# A nanobody against a VapB-type antitoxin, swap by swap

The target is a VapB-type antitoxin from Moraxellaceae, possibly a single domain of it: MAKVYKIRDDEVDSIKEALMKFVIEKKVLMKESDVIHALIKYHLKNLKAEEVIKYREEVLDKID

The starting nanobody, numbered sequentially along its chain: QVQLQESGGGLVQAGGSLRLSCTTSGLTVRPLGMSWFRQAPGEEREFVGAIWFSLRETDYADSVKGRFTISRDNAKNTFYLQMNSLKTEDTAVYYCAAGVYDDATGEPEIGYWGQGTQVTVSS

Folding the sequences together gives this model.
């Protein structure tokens, strides 16, 4: 079951920059979605709850 | 019109240093990053390094790592390539380039190139 998330504009910019960096390095056509899927597949398991709380405080201005 | 203008090329002895500048004008949107490429006679243009504005990263080709540094001034209209410990293999025409993203195709590309500046490293 597919779900759609809104990504912040500054985060979209970072994804686009990473995409260009990888295409230059590997000379292989890639899409923005490939970068997102690879982050989830290979790196989500390393994300710590403390980092999510830090993001909420620093980027979203929330108090936890 | 978008214009990229390189300057600072010239003749330098091996082991020496040189700083290239790239001045941009006419950009209506911020590019993804600014990069340096080089091309020696009879060879394909090769990547030298780049600065990525949102990621806040600089990347370099292995052949220049530790010797070359990309930087940007506070005005954001001038980009530099500091070249130290130059080798004869560094002799090439150096180009600055601006990377853009084509929303219609969903692909990044080098959208704008400078005219190039010659760097000659003598032994």

The site is a helical stretch of the target, roughly Asp10 to Ile24, plus nearby Leu29 and Glu32. The binder's CDR1 and CDR2 loops meet the helix around Glu17, while CDR3 reaches Lys16, Met20 and beyond. All structures and binding outcomes here come from computation, not measurement. Each design is compared with the parent sequence, the best one so far.

## The loops around Glu17 and Lys21

Is the design with D59Y and E107T predicted to bind worse than the parent sequence? Yes, it is worse. Binder Asp59 in CDR2 had a salt bridge to target Lys21, and Glu107 in CDR3 lay against target Leu29. The model cannot place the variant reliably, leaving either swap a possible cause.

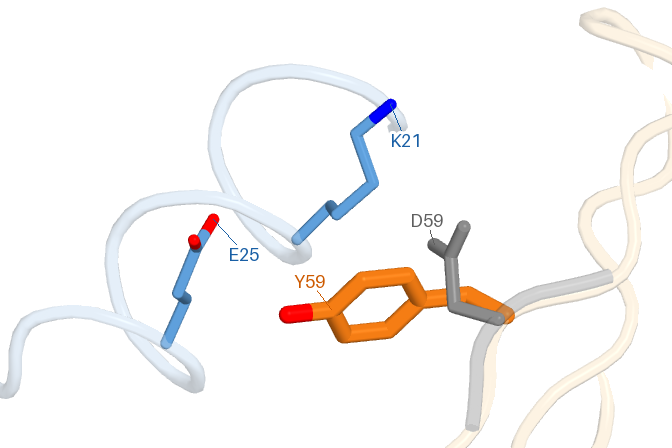
D59Y beside target Lys21 and Glu25, with the old side chain in gray, the new one in orange and target residues in blue. These views use one predicted model apiece and draw its polar contacts as dashes; some don't hold up in repeat predictions, and the text doesn't count them.

Would L55Y with D103E bind less well? Yes, far less well in the prediction, with no dependable binding geometry. Binder Leu55 nestled against target Ser14, Glu17 and Ala18, where a rigid ring may fit poorly. Asp103, however, had a salt bridge to target Lys16 that a longer acid could disturb.

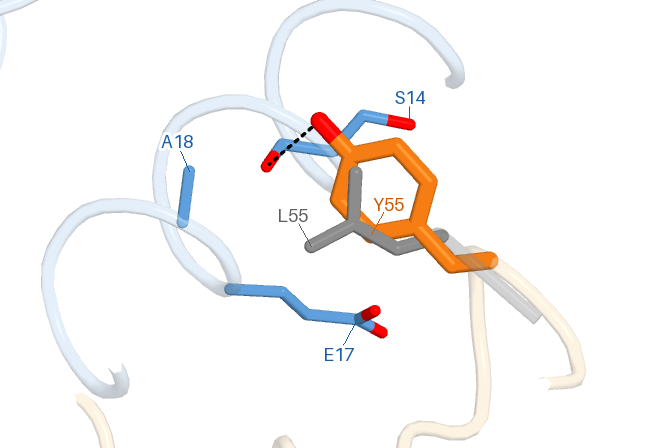
L55Y with target Ser14, Glu17 and Ala18.

How do F53W and G99N alter the modelled interaction? They leave it about the same. Binder Phe53 hydrogen-bonded to target Glu17 through the backbone, whereas Trp53 only grazes it. Asn99 gains packing on target Met20 while binder Leu32 loses it, so gains and losses may cancel.

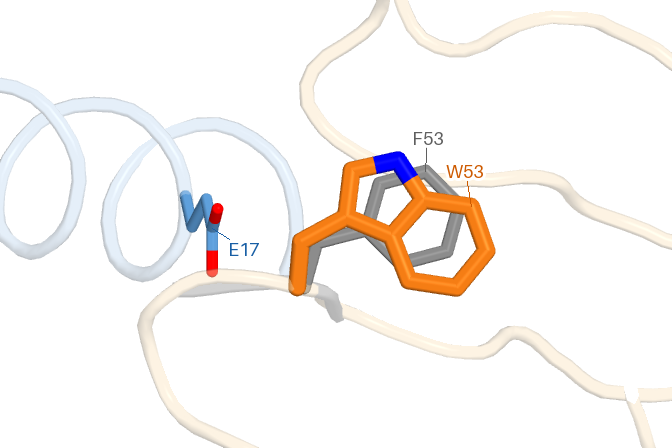
F53W next to target Glu17.

True or false: W52F with S54A strengthens predicted binding? False, it is essentially unchanged. Binder Phe52 keeps tryptophan's contacts with target Glu17, Met20 and Lys21 but misses Ile24. Ala54 gives up serine's hydrogen bonds to target Asp10 and Ser14, which suggests they are dispensable.

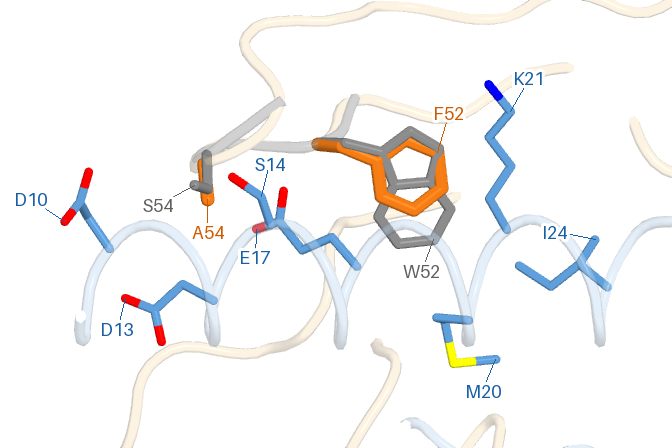
W52F and S54A among target Asp10, Asp13, Ser14, Glu17, Met20, Lys21 and Ile24.

Before anyone orders W52Y with S54A, does the pair hurt predicted binding? No, it helps, and this becomes the parent sequence. Binder Tyr52 touches just target Glu17 and Lys21. Ala54 rests on target Asp13 and Ser14, with backbone hydrogen bonds to Ser14 and Glu17, while binder Asp59 loses its salt bridge.

Only a hydroxyl separates this design from the previous one, so tyrosine earns the advantage over phenylalanine. A polar ring may suit these charged neighbours, though the contacts themselves do not explain the gain.

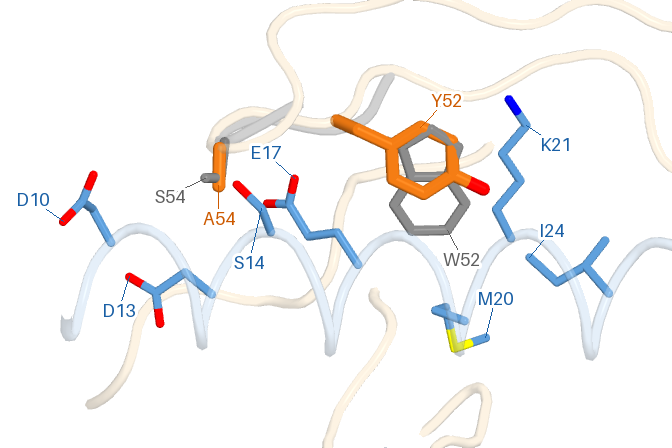
W52Y and S54A among target Asp10, Asp13, Ser14, Glu17, Met20, Lys21 and Ile24.

## Asp13 and the surface around Met20

Is the R30K and F53L design a worse binder in the model? No, it is equivalent. In CDR1, Lys30 preserves arginine's salt bridge to target Asp13. Binder Leu53 keeps the hydrogen bond to target Glu17, a backbone contact that needs no aromatic ring.

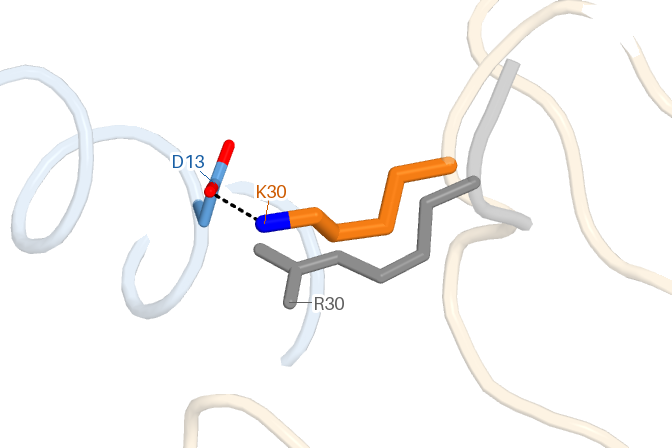
R30K facing target Asp13.

Would L55Q with P108H be expected to bind less well? Yes, much less well, and no convincing complex emerges. Binder Leu55 lay along the helix, and Pro108 in CDR3 covered target Leu19, Met20 and Val23. Both swaps put polar groups where nonpolar ones packed, so either could be responsible.

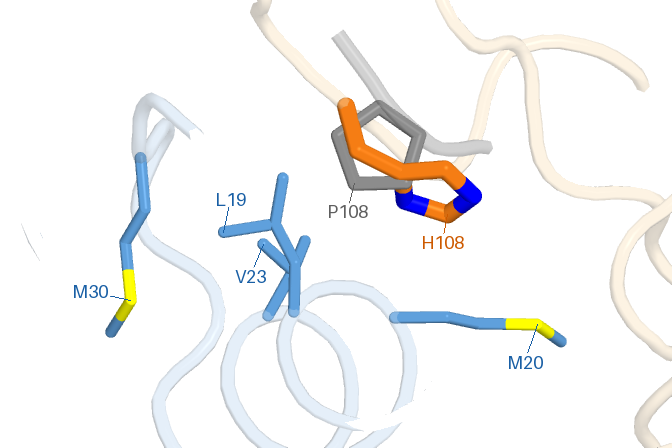
P108H near target Leu19, Met20, Val23 and Met30.

What do R30M and D59N do to the computed interaction? They leave it much as it was. Binder Met30 loses the salt bridge to target Asp13 and finds no lasting replacement, while Asn59 only brushes target Lys21, as aspartate did. Neither binder charge seems essential, perhaps because water competes for exposed charges.

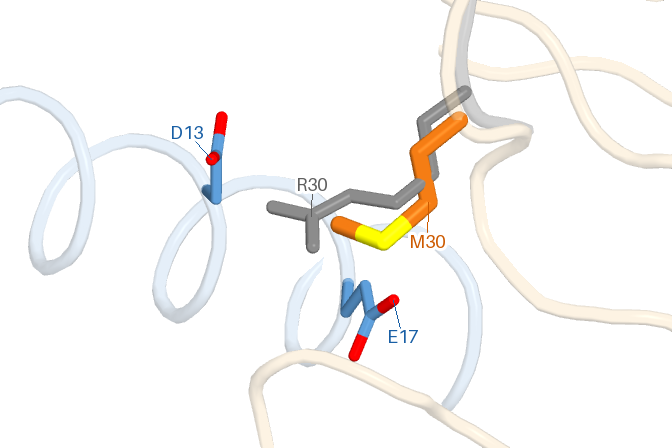
R30M with target Asp13 and Glu17.

True or false: Y101F with I110V improves modelled binding? False, it gets weaker. In CDR3, Phe101 still lies against target Lys16 and Glu32, but the shorter Val110 barely reaches target Met20, where isoleucine packed. That loss or the missing hydroxyl may outweigh a salt bridge regained between binder Asp103 and Lys16.

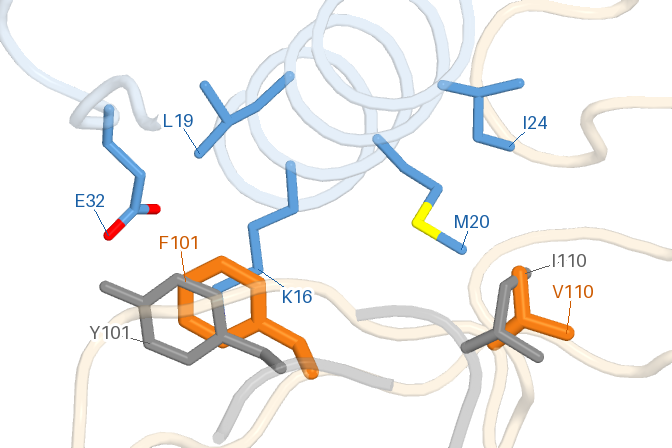
Y101F and I110V with target Lys16, Leu19, Met20, Ile24 and Glu32.

## The Ser14–Ala18 and Lys16–Glu32 patches

Do A54V and L55M harm predicted binding? No, they are essentially neutral. Binder Val54 adds packing on target Glu17 but drops the backbone hydrogen bond to Ser14. Met55 reproduces leucine's contacts with Ser14, Glu17 and Ala18, as a flexible hydrophobic chain plausibly would.

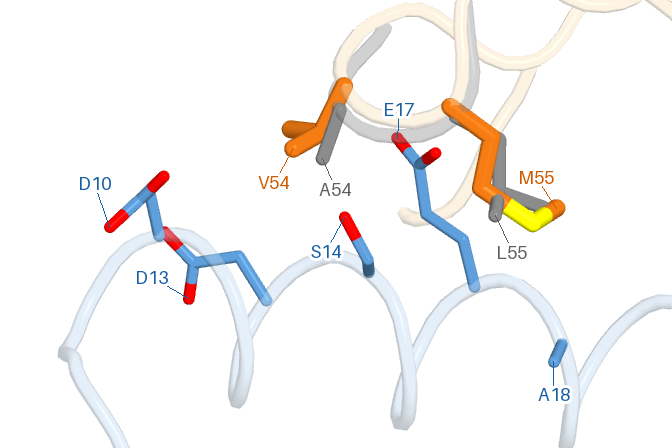
A54V and L55M against target Asp10, Asp13, Ser14, Glu17 and Ala18.

Is L55Y with I110V worse in the prediction? Yes, far worse, and its placement is uncertain. Leu55 and Ile110 anchored the binder near target Ala18 and Met20, respectively. An earlier design carrying I110V still formed a complex, so suspicion falls on the bulky ring at 55.

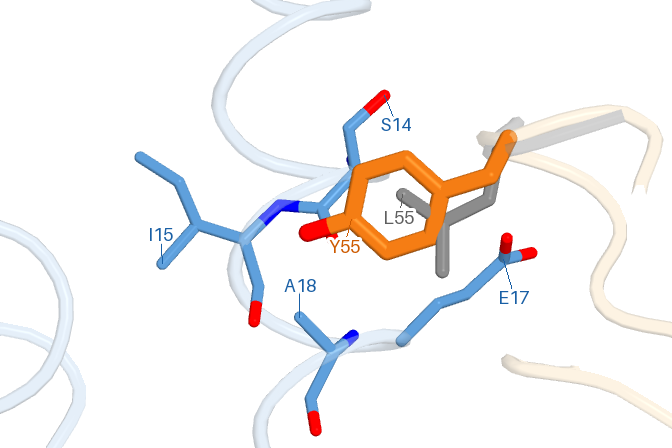
L55Y laid onto the parent sequence's pose, with target Ser14, Ile15, Glu17 and Ala18.

Would L55K with Y101F bind less well? Yes, the model has it far weaker and cannot settle on an arrangement. Binder Phe101 previously kept tyrosine's packing on target Lys16 and Glu32, making Lys55 the likelier cause. Even with target Glu17 nearby, leucine's spot seems to call for hydrophobic packing rather than charge.

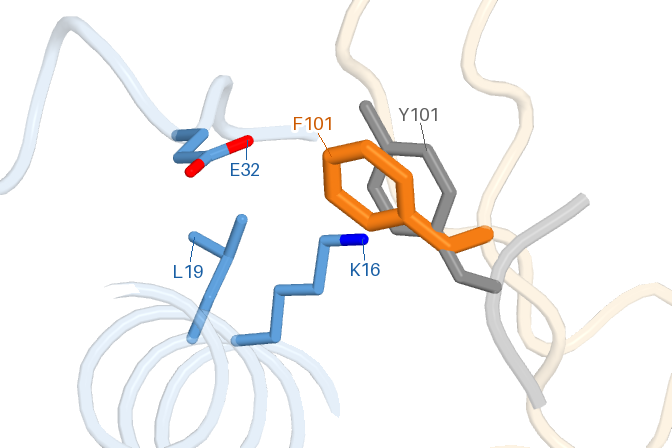
Y101F with target Lys16, Leu19 and Glu32.

How do G33V and Y101P change the predicted interaction? They diminish it. Val33 in CDR1 gains contact with target Met20 as binder Leu32 loses it. Pro101 abandons tyrosine's hold on target Lys16 and Glu32, and other CDR3 residues let go of Val23 and Leu29. Losing the ring and constraining the loop may both contribute.

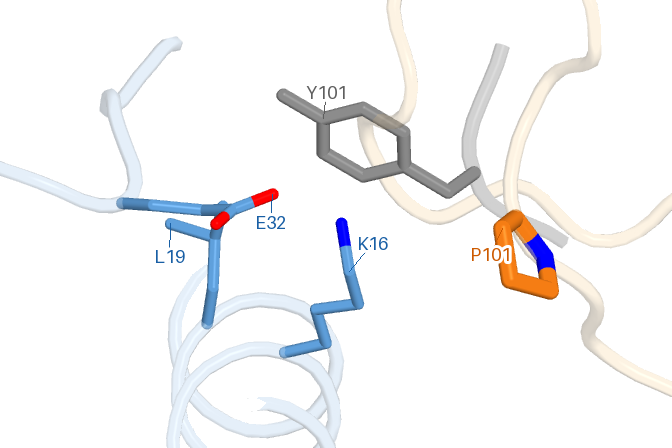
Y101P with target Lys16, Leu19 and Glu32.

True or false: L55M with Y101W strengthens computed binding? True, and both swaps enter the parent sequence. Binder Met55 retains leucine's contacts, while Trp101 keeps target Lys16 and Glu32 and adds Leu19. Framework Phe37 also gains target Ile24. Since L55M appeared in a neutral design, tryptophan's broader ring is the likelier source, though it is never tested alone.

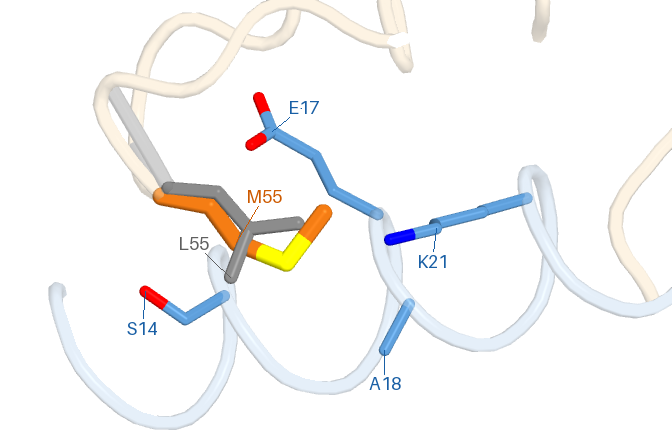
L55M beside target Ser14, Glu17, Ala18 and Lys21.

## The helix face and the Leu29–Lys31 loop

Before ordering Y52N with F53R, should we expect binding to suffer? Yes, severely, with no credible complex predicted. Binder Tyr52 lay across target Glu17 and Lys21, a span asparagine probably cannot cover. Position 53, a backbone contact to Glu17, has tolerated other side chains, although arginine could add its own penalty.

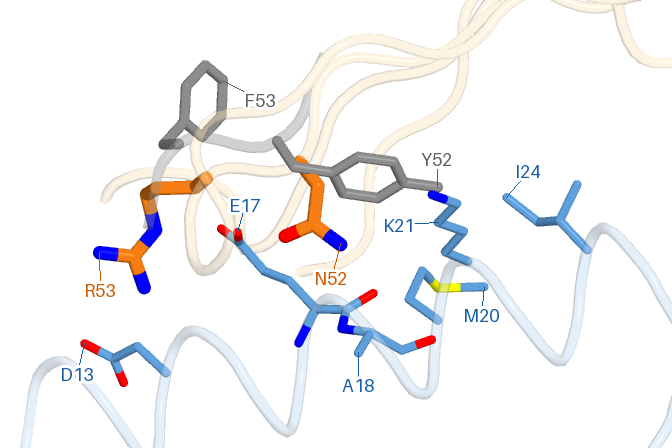
Y52N and F53R laid onto the parent sequence's pose, with target Asp13, Glu17, Ala18, Met20, Lys21 and Ile24.

Is the E107Y and E109Y design predicted to be worse? No, it is better, and it becomes the parent sequence. Binder Glu107 touched only target Leu29, whereas Tyr107 spreads across Leu29, Met30 and Lys31. Binder Thr105 gains a backbone hydrogen bond to Lys31 too. Tyr109, like the glutamate before it, only skims target Met20. The contacts point to 107, but shedding two negative charges could also matter.

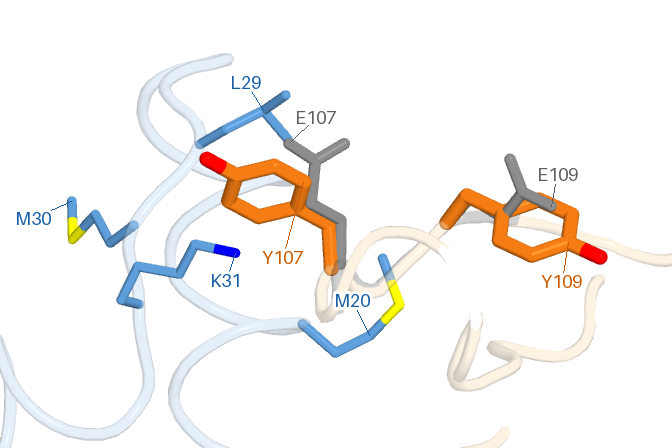
E107Y and E109Y with target Met20, Leu29, Met30 and Lys31.

Would L32Q with Y107I bind less well in the model? Yes, far less well. In CDR1, Gln32 keeps target Met20 but loses leucine's packing on Lys16. Binder Ile107 reaches only target Leu29, and Thr105's hydrogen bond disappears. Contact shrinks at both positions, so the cost may be shared.

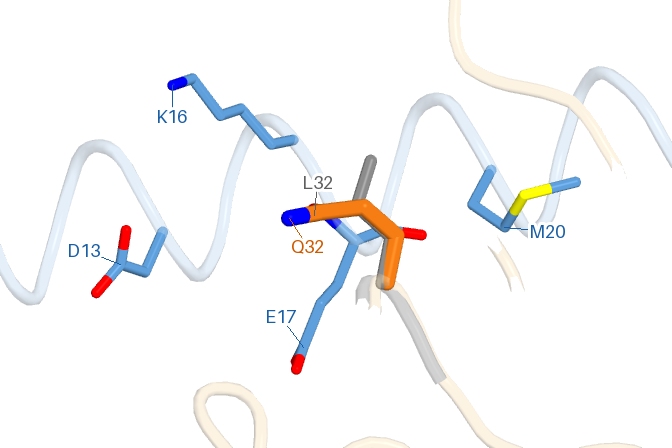
L32Q among target Asp13, Lys16, Glu17 and Met20.

How do Y52S and Y107L affect the modelled interaction? They weaken it greatly, leaving no reliable geometry. The binder loses one ring over target Glu17 and Lys21 and another over Leu29 to Lys31. Smaller side chains probably cannot cover these surfaces, though the two effects cannot be separated.

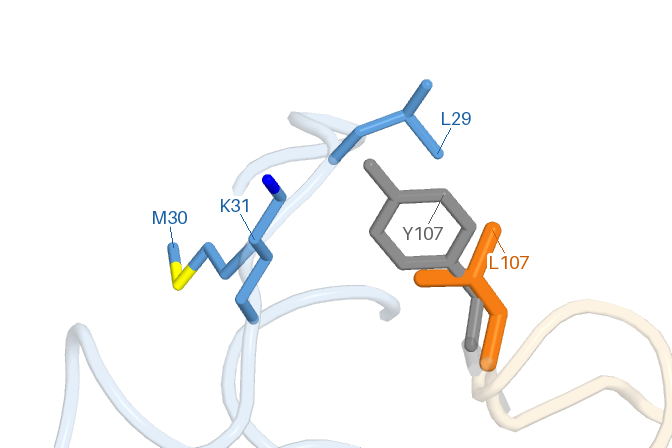
Y107L beside target Leu29, Met30 and Lys31.

True or false: A54P with G99V strengthens predicted binding? False, it becomes far weaker, and the binder's position is unresolved. Binder Ala54 made backbone hydrogen bonds to target Ser14 and Glu17, and proline has no amide hydrogen to donate. Branched Val99 might also strain CDR3, where glycine sat at the edge of target Met20.

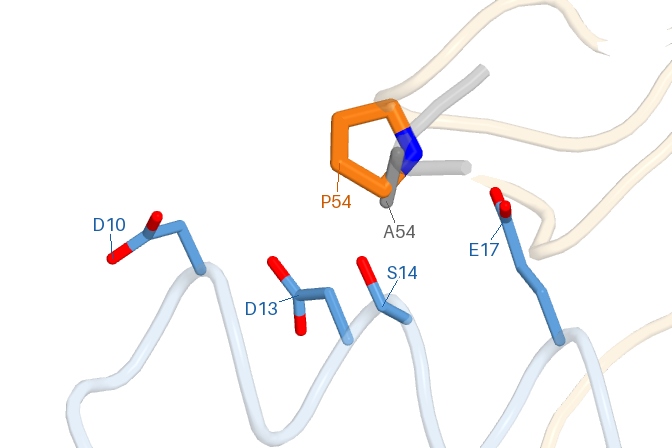
A54P laid onto the parent sequence's pose, with target Asp10, Asp13, Ser14 and Glu17.

## What this target wants

The best design carries W52Y, S54A, L55M, Y101W, E107Y and E109Y, and is predicted to bind far better than the start, with a confidently modelled interface: QVQLQESGGGLVQAGGSLRLSCTTSGLTVRPLGMSWFRQAPGEEREFVGAIYFAMRETDYADSVKGRFTISRDNAKNTFYLQMNSLKTEDTAVYYCAAGVWDDATGYPYIGYWGQGTQVTVSS

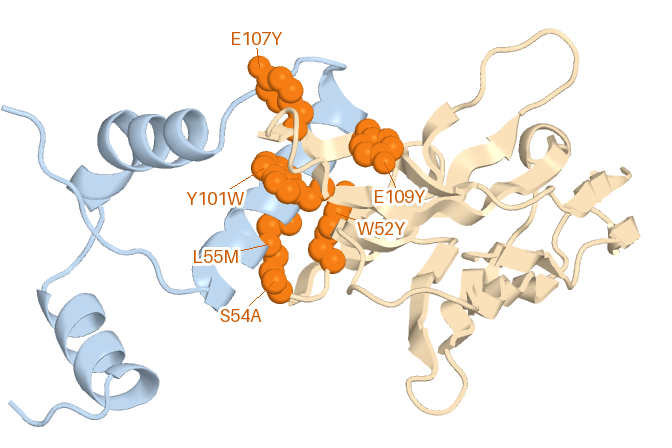
The final complex, with the target in pale blue, the binder in pale orange and changed side chains as orange spheres.

The predictions favor broad aromatic side chains at three binder positions: Tyr52 over target Glu17 and Lys21, Trp101 against Lys16, Leu19 and Glu32, and Tyr107 along Leu29 to Lys31. They also favor leucine or methionine at 55, and a small residue at 54 whose backbone can hydrogen-bond to the helix. Binder Leu32, Pro108 and Ile110 surround target Met20 and look worth keeping nonpolar, while framework Phe37 and Phe47 cover Ile24. Positions 30, 53 and 59 appear more forgiving.

Because the swaps come in pairs, the cautions are inferences. The predictions disfavor tyrosine, glutamine or lysine at 55, small polar residues at 52, proline at 54 or 101, and aliphatic replacements for Tyr107. Although this site is rich in charges, the modelled gains seem to owe more to well-fitted rings than to salt bridges.